Mutating an antibody Fv against ferrous iron transport protein A

The surface this Fv covers on bacterial ferrous iron transport protein A combines a helix of mixed charged and hydrophobic side chains with neighbouring strands and part of another helix. All structures and binding effects described here come from computation, and none has been measured.

Target: MVSRMIGRGNMKRPNILWELKEKSQAIIEDLGEKIPAKFQLRLGELGLLKSQPITCLKKTPFNGPILYQVGDGVISLAREVAENIYITRKKNG

Starting Fv: VH: EVKLVESEGGLVQPGSSMKFSCTASGFTFSKYMMAWVRQVPGKGLEWVANILIDESNTDYLDSLKSRFIISRDNAKNILYLQMSSLKSEDTATYYCARDFELFVLRYWGQGTTLTVSS VL: DIVMTQSQKFMSTSVGDRVSVTCKASQNVFSGLAWYQQKPGQSPKALIYSASIRFSGVPDRFTGSGSGTDFTLTINNVQSEDLAYFCQQIWGEQPTFGGGTKLEIK

A model of the two together, with the target as the first chain:
């Protein structure tokens, strides 16, 4: 689905973490520039780094925060964060 | 159990320096962001400073940046707050706290009181 | 700098009542809001993060709601203690707290 094209020409739309289905796993590609630098640093410390696996554990009602497994930890991410985290899906998964 | 214990507070004169320490136990200290938050008597809470697991990665309330230094000793499980050029408005109870994940403080020490008075 | 406003400094209530504590942010903080409880002479206790998710061990009589700039902590079955409640946003350059709301039990 084409979501939008804003000031970047005809770039391909990346898969975003917010749309990862429950119980599915993906690989983190990048943290979007809309995420403040302090958050990018802290997210990196929590394991949200390029090439790291991430699993969607549980979505909360009414587009509430989603729980993700990263490494040995579980982290809660609001839509505004998770929609700016770019992923690739695991091929054989 | 997670436990955070601040060093003893005190009464000091304006212009003095003081250093608080906070001893941590019950968790892997070096894996967590730590913070100092203060509470002025009769007022709300104020975020003083935080330090990431990368010890060089610090942030401060803008008005305190030139006078306060947060640091940590990951080998000893101790968080520090060095305060200099103290003013009467620095009078507060200071809490050591551990981040839950994204700047929300799940565990707090009992607090330690600094009084700056002439 | 994001200012968090709790317009009611004091609220009178009775044991068993339902009360709503409000918090307004000067800018959009999305769902990046936490609620803390503080008993007299004690340190704050975290109740809710991400606007609506309770920390483990927090009773379900505490319910957080809202997003953007307007947030509410709903407390059902108010207990018999004088307690203060603070909101905190996470999105600004530095986290900031509301001024607090103290329940006065009559």
């Amino acid at each position: 689905m084409v979501s939008r094209m804003i000031g970047r020409g005809n770039m391909k739309r990346p898969n975003i973490l917010w749309e990862l289905k429950e119980k599915s796993q993906a690989i983190i590609e990048d943290l979007g520039e809309k995420i403040p630098a302090k958050f990018q640093l802290r997210l990196g410390e929590l394991g949200l780094l390029k090439s790291q696996p991430i699993t969607c554990l549980k979505k909360t009602p009414f587009n509430g925060p989603i729980l993700y497994q990263v490494g040995d930890g579980v982290i809660s991410l609001a839509r505004e964060v998770a929609e700016n985290i770019y992923i690739t899906r695991k091929k054989n998964g | 159990e997670v436990k955070l214990v601040e060093s003893e507070g005190g009464l000091v004169q304006p212009g003095s320096s003081m250093k608080f320490s906070c001893t941590a136990s019950g968790f892997t200290f070096s894996k967590y962001m730590m913070a100092w938050v203060r509470q002025v008597p009769g007022k709300g809470l104020e975020w003083v400073a935080n330090i990431l697991i990368d010890e060089s990665n610090t942030d401060y309330l803008d008005s305190l940046k030139s006078r306060f230094i947060i640091s940590r000793d990951n080998a000893k499980n101790i968080l520090y707050l060095q305060m200099s050029s103290l003013k009467s408005e620095d009078t507060a109870t200071y809490y050591c706290a551990r981040d839950f994940e994204l700047f929300v403080l799940r565990y707090w020490g009992q607090g330690t009181t600094l009084t700056v008075s002439s | 700098d994001i200012v968090m406003t709790q317009s009611q400094k004091f609220m009178s209530t009775s044991v068993g009542d339902r009360v709503s504590v409000t918090c307004k942010a000067s800018q959009n903080v999305f769902s990046g809001l936490a609620w803390y409880q503080q008993k007299p002479g004690q340190s704050p206790k975290a109740l809710i993060y991400s606007a609506s998710i309770r920390f483990s061990g927090v009773p379900d009589r505490f319910t957080g709601s809202g997003s953007g700039t307007d947030f509410t902590l709903t407390i059902n079955n108010v207990q018999s203690e004088d307690l203060a409640y603070f909101c905190q946003q996470i999105w600004g350059e530095q986290p900031t707290f509301g001024g607090g709301t103290k329940l006065e039990i009559k």

Numbering is sequential along each chain. Antibody residues are marked heavy or light, and unmarked residues belong to the target.

At the start, heavy CDR3 meets K38, F39, R42 and the strand at I75 and S76, while heavy CDR2 covers L41 and E45. Light CDR3 also reaches K38 and F39, light CDR1 lies against E80, and light CDR2 touches P65. Each mutant is built on and compared with the reference, meaning the best design so far.

1. Heavy D99G with heavy L102M is much less likely to bind, by the model. In the reference, these CDR3 residues supply a salt bridge to R42 and packing against F39, R42 and L43, respectively. The mutant cannot be placed reliably, but glycine has no charge to offer the arginine.

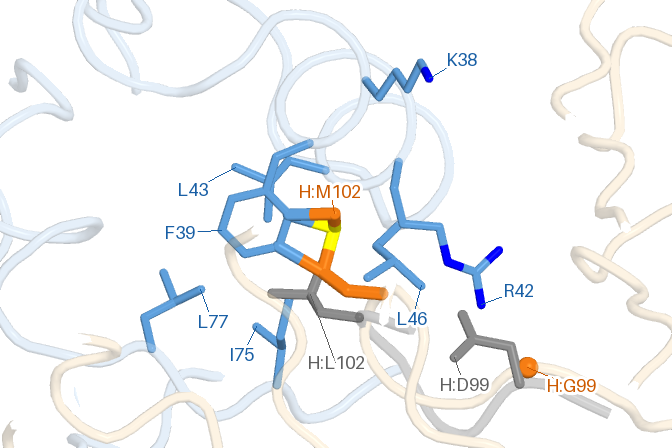
Heavy D99G and L102M beside target F39, R42 and L43, with old side chains gray, new ones orange and target residues blue. Dashes in these pictures mark polar contacts in a single prediction; a bond that most other predictions lack is treated as absent in the text.

2. Heavy E101Q with light E93T is predicted to bind more tightly and becomes the reference. The glutamine keeps the I75 packing and the hydrogen bond to the S76 backbone, though S76 packing and a backbone bond to R42 go. Light 93 only grazes K38 either way. Two negative charges disappear, but the contacts do not explain the gain.

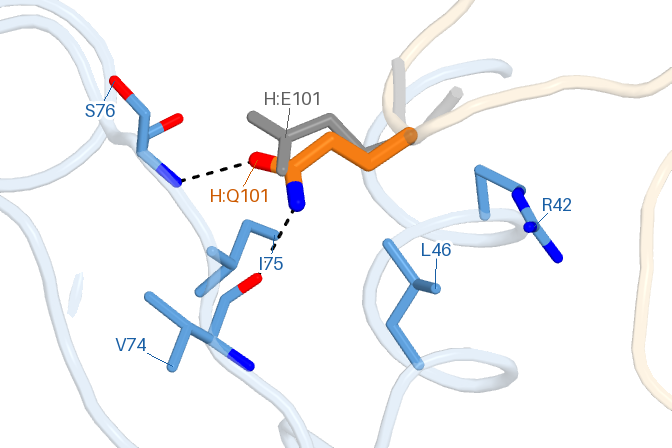
Heavy E101Q with target R42, I75 and S76.

3. Heavy D99Y and light G92E make binding much less likely, by the model. The old residues provide the R42 salt bridge and a backbone hydrogen bond to K38, and no dependable pose emerges for their replacements. Losing the aspartate is again a plausible cause, though light CDR3 may also need its glycine.

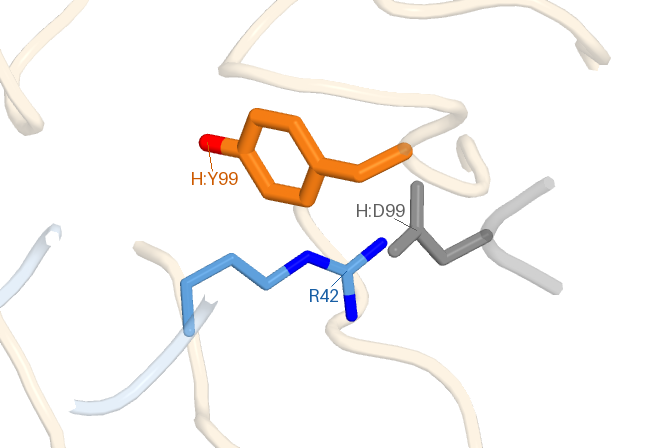
Heavy D99Y with target R42.

4. With heavy L52I and light I90A, predicted binding is much weaker. The new isoleucine still packs against L41 and E45, but heavy I53 and D54 lose their backbone bonds to E45, perhaps because the loop shifts. The small alanine gives up a backbone bond to K38 and hardly reaches F39.

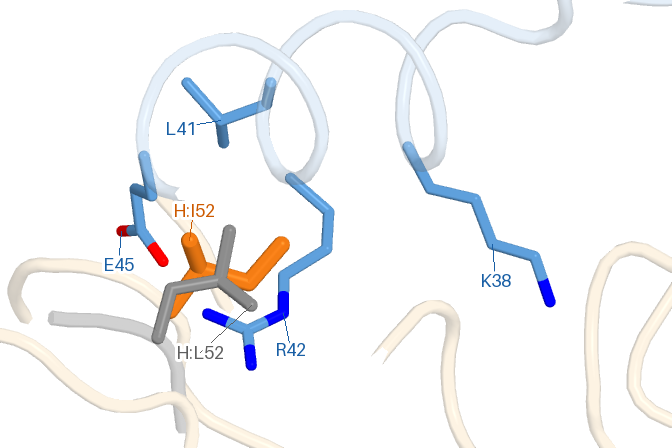
Heavy L52I among target L41, R42 and E45.

5. The model rates heavy D99F plus heavy L102V as far less likely to bind. Phenylalanine cannot replace the salt bridge to R42, and valine is shorter than the leucine lying against R42 and L43. Either could matter, but the mutant's placement is too uncertain to tell.

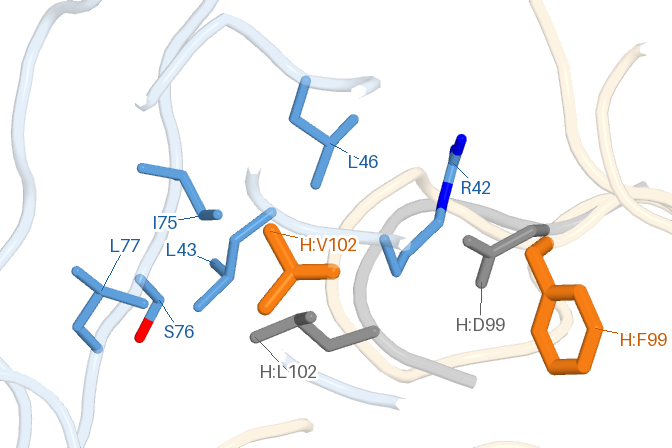
Heavy D99F and L102V laid onto the reference pose, near target R42 and L43.

6. Heavy L52V with heavy Q101R is much less likely to bind, by the model. The leucine covers L41 and E45, and the glutamine sits against I75 and bonds to the S76 backbone. With no trustworthy new pose, a poor fit of the long, charged arginine is only a guess.

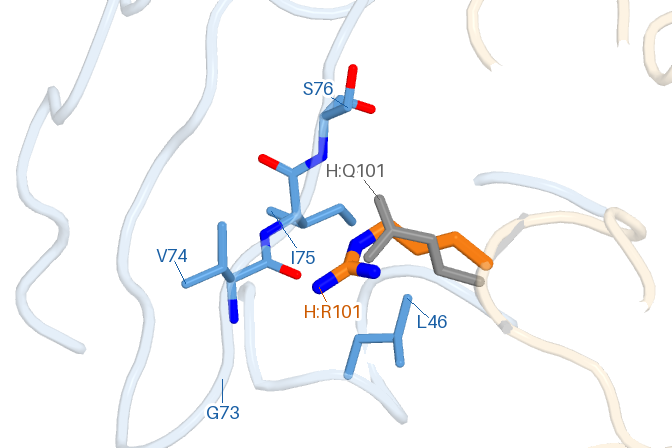
Heavy Q101R laid onto the reference pose, beside target V74, I75 and S76.

7. Light G32S and light I90V give tighter predicted binding, and both are carried forward. Where glycine makes no steady contact, serine hydrogen-bonds to E80 through both backbone and side chain, a good match for a carboxylate. Valine keeps the backbone bond to K38 but leaves F39, which heavy L102 now contacts. The E80 bonds are the likelier benefit, though neither mutation is tested alone.

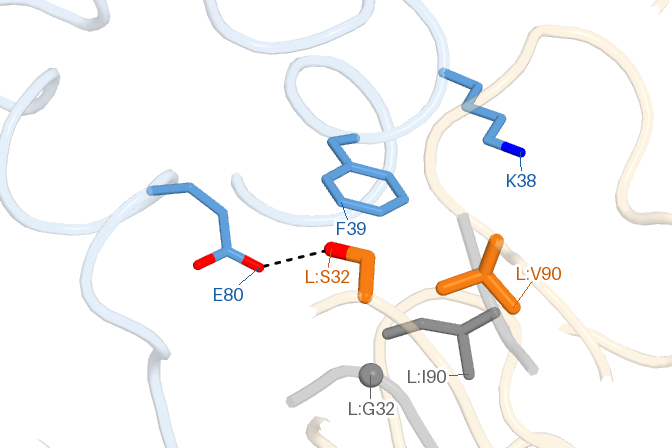
Light G32S and I90V with target K38, F39 and E80.

8. Light S31A with light G92L is predicted to bind much more weakly. Alanine loses both of that serine's bonds to E80, and light S32 loses its backbone bond there too. Leucine trades the K38 backbone bond for packing on P36. New contacts, including a salt bridge from heavy D59 to K38, apparently cannot compensate.

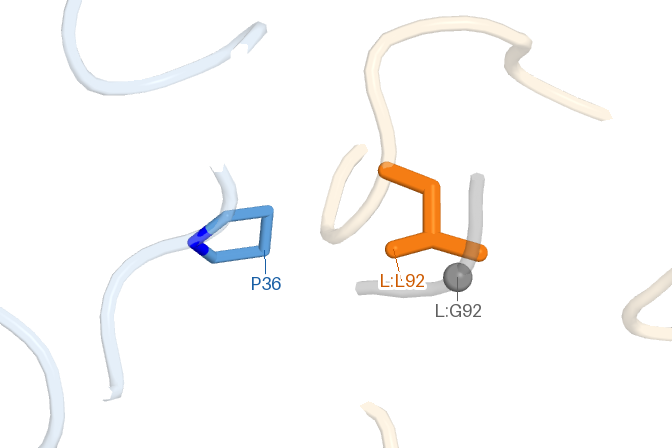
Light G92L with target P36.

9. For heavy L52I with light Y49F, the prediction is much weaker binding. The framework phenylalanine settles against S76, and the isoleucine retains L41 and E45. However, heavy M33 leaves R42, and both heavy CDR2 backbone bonds to E45 vanish as in mutant 4, which casts suspicion on the shared isoleucine.

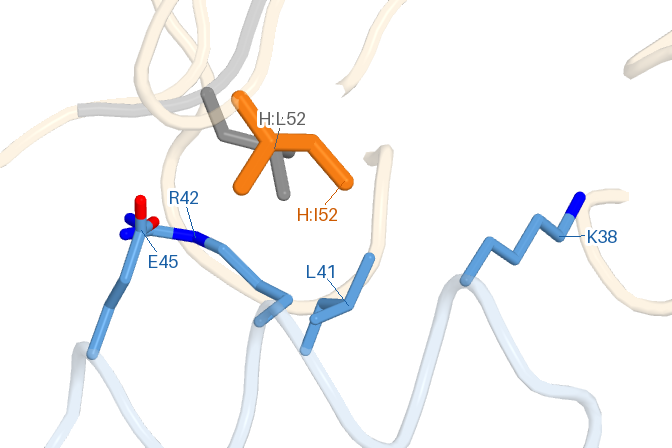
Heavy L52I with target K38, L41, R42 and E45.

10. Heavy L52Q plus heavy F103Y is predicted to bind more weakly. Both positions keep their packing, and the tyrosine adds a hydrogen bond to the K38 backbone. Heavy D54 loses its backbone bond to E45, again suggesting that the leucine helps position heavy CDR2.

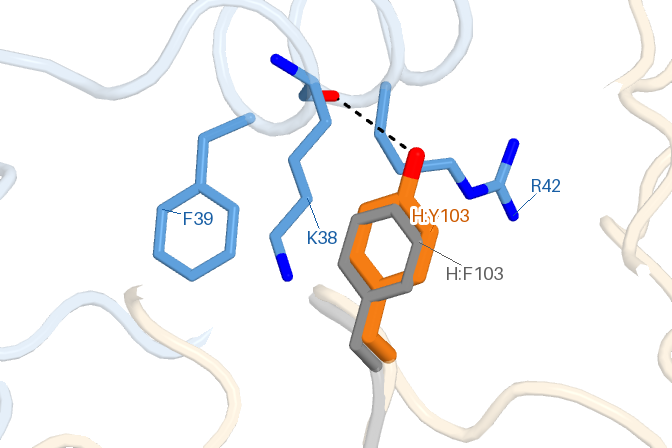
Heavy F103Y beside target K38, F39 and R42.

11. Heavy I53P and light Y49W weaken predicted binding greatly. Proline still touches E45 but loses the backbone bond, as expected for a residue without an amide hydrogen. The tryptophan packs against P65 and S76, where tyrosine only brushes S76, so its own effect is unclear.

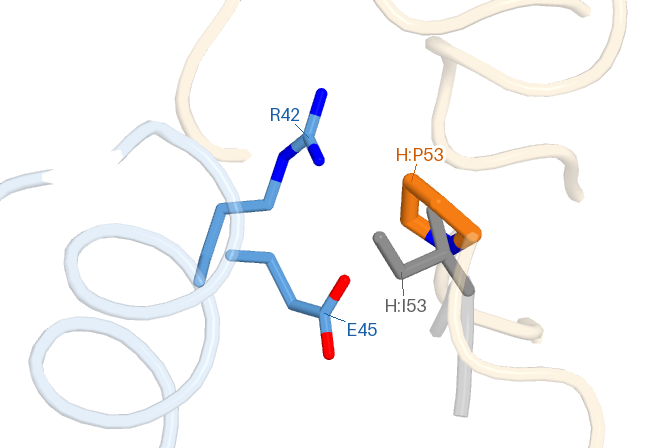
Heavy I53P with target R42 and E45.

12. Combining heavy I53P with heavy F103L leaves the Fv far less likely to bind, by the model. There is no reliable pose to inspect. Presumably proline again forfeits the E45 bond, while leucine removes the aromatic ring lying against K38 and F39.

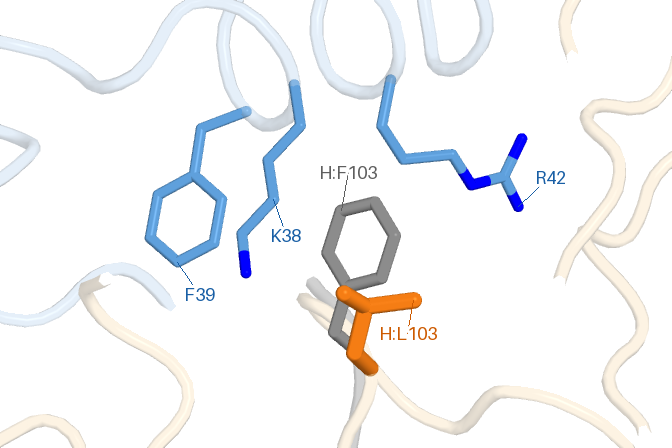
Heavy F103L laid onto the reference pose, near target K38, F39 and R42.

13. Heavy I53K with heavy Q101L is predicted to bind more weakly. Lysine preserves the E45 contacts and adds a bond to that residue's backbone. Leucine still rests on S76, but its nonpolar side chain cannot hydrogen-bond to the strand, which may outweigh the addition.

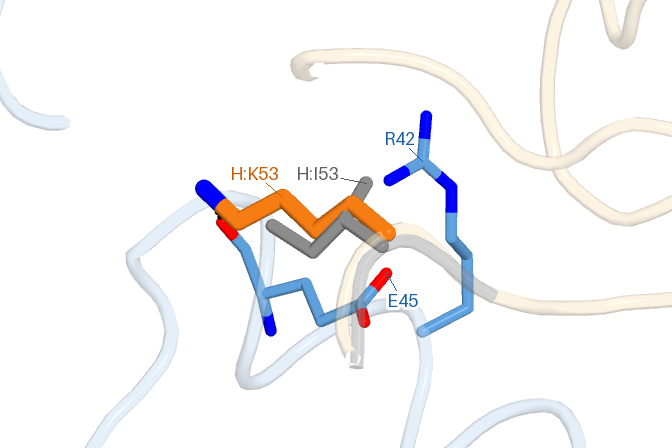
Heavy I53K with target R42 and E45.

14. With heavy L52T and heavy Q101N, modelled binding is much weaker. Asparagine keeps the bond to the S76 backbone, and threonine still covers L41 and E45. The damage may lie nearby: heavy D54 loses its backbone bond to E45 and brings its negative charge close to that glutamate, while heavy K31 loses a backbone bond to R42.

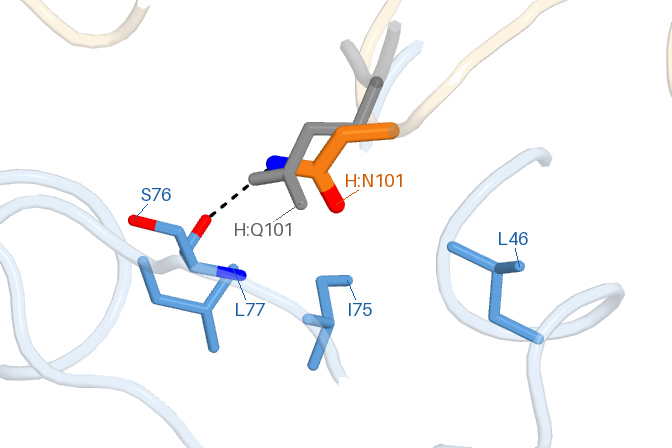
Heavy Q101N beside target I75, S76 and L77.

15. Heavy Y32W plus light V29T is predicted to bind far more weakly. Both CDR1 positions are peripheral: either ring only skims R42, and threonine loses the valine's faint touch on E80. The cost looks indirect, since backbone bonds disappear from heavy K31 to R42 and from light S31 and S32 to E80.

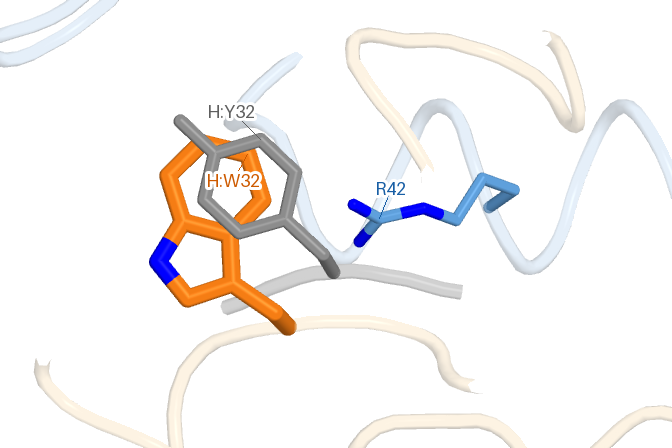
Heavy Y32W with target R42.

16. Heavy I53T with light V90Y is predicted to bind more tightly and becomes the reference. Threonine keeps the packing and backbone bond at E45, and its hydroxyl adds another hydrogen bond there. Tyrosine keeps the K38 backbone bond and reaches the aromatic F39, which valine does not. Either or both could account for the gain.

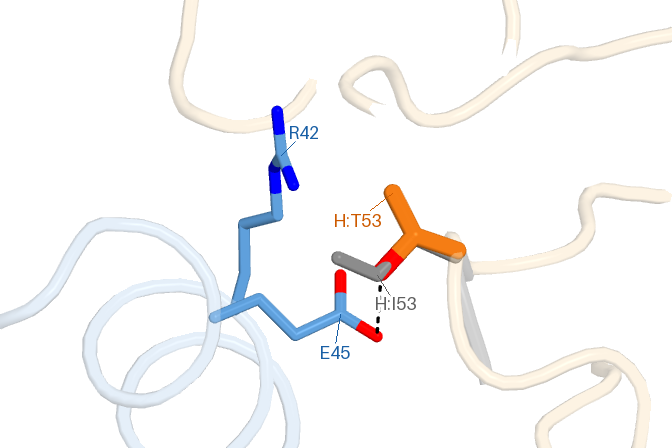
Heavy I53T with target R42 and E45.

17. Heavy Y32D and light S32N give much weaker predicted binding. Asparagine loses the serine's bond to E80 and merely grazes F39 and A78, while the aspartate, like the tyrosine, hardly meets R42. Bonds from light S31 to E80, light Y90 to K38 and heavy K31 to R42 also go, suggesting a wider disturbance.

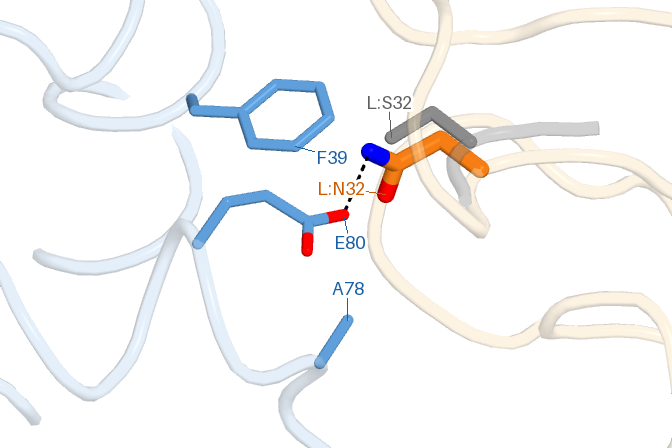
Light S32N with target F39, A78 and E80.

The best design is mutant 16, carrying heavy I53T and E101Q with light G32S, I90Y (by way of valine) and E93T. It is predicted to bind much more tightly than the starting Fv, and its interface is modelled with confidence.

Final Fv: VH: EVKLVESEGGLVQPGSSMKFSCTASGFTFSKYMMAWVRQVPGKGLEWVANILTDESNTDYLDSLKSRFIISRDNAKNILYLQMSSLKSEDTATYYCARDFQLFVLRYWGQGTTLTVSS VL: DIVMTQSQKFMSTSVGDRVSVTCKASQNVFSSLAWYQQKPGQSPKALIYSASIRFSGVPDRFTGSGSGTDFTLTINNVQSEDLAYFCQQYWGTQPTFGGGTKLEIK

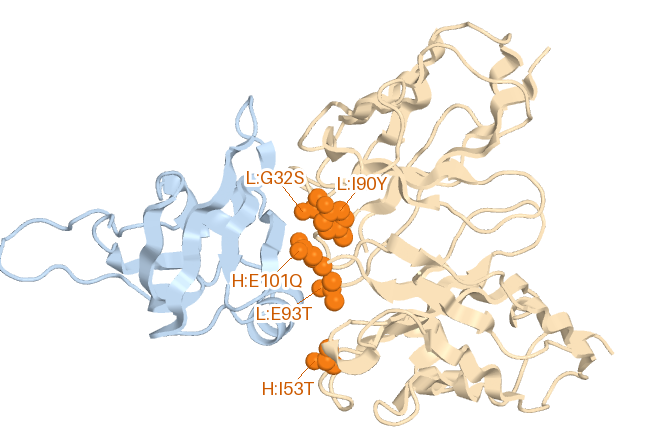
The final complex, with the target pale blue, the Fv pale orange and side chains that differ from the start as orange spheres.

Against this target, the predictions favor polar partners for R42, E45, E80 and K38, with hydrophobic packing around F39. For R42, that means aspartate at heavy 99. For E45, it means leucine at heavy 52, threonine at heavy 53 and backbone bonds from heavy 53 and 54. E80 suits small hydroxyl side chains at light 31 and 32, and K38 takes backbone bonds from light Y90 and G92. Heavy L102 and F103 and light Y90 and W91 surround F39, while a neutral glutamine at heavy 101 bonds to the strand backbone at V74 and S76.

The predictions disfavor replacing heavy D99 or L52, proline at heavy 53, larger residues at light 92, and mutations that disturb the E80 bonds. Because the mutations all come in pairs, these single-position preferences are inferences, but added packing repeatedly fails to make up for hydrogen bonds lost at E45 or E80.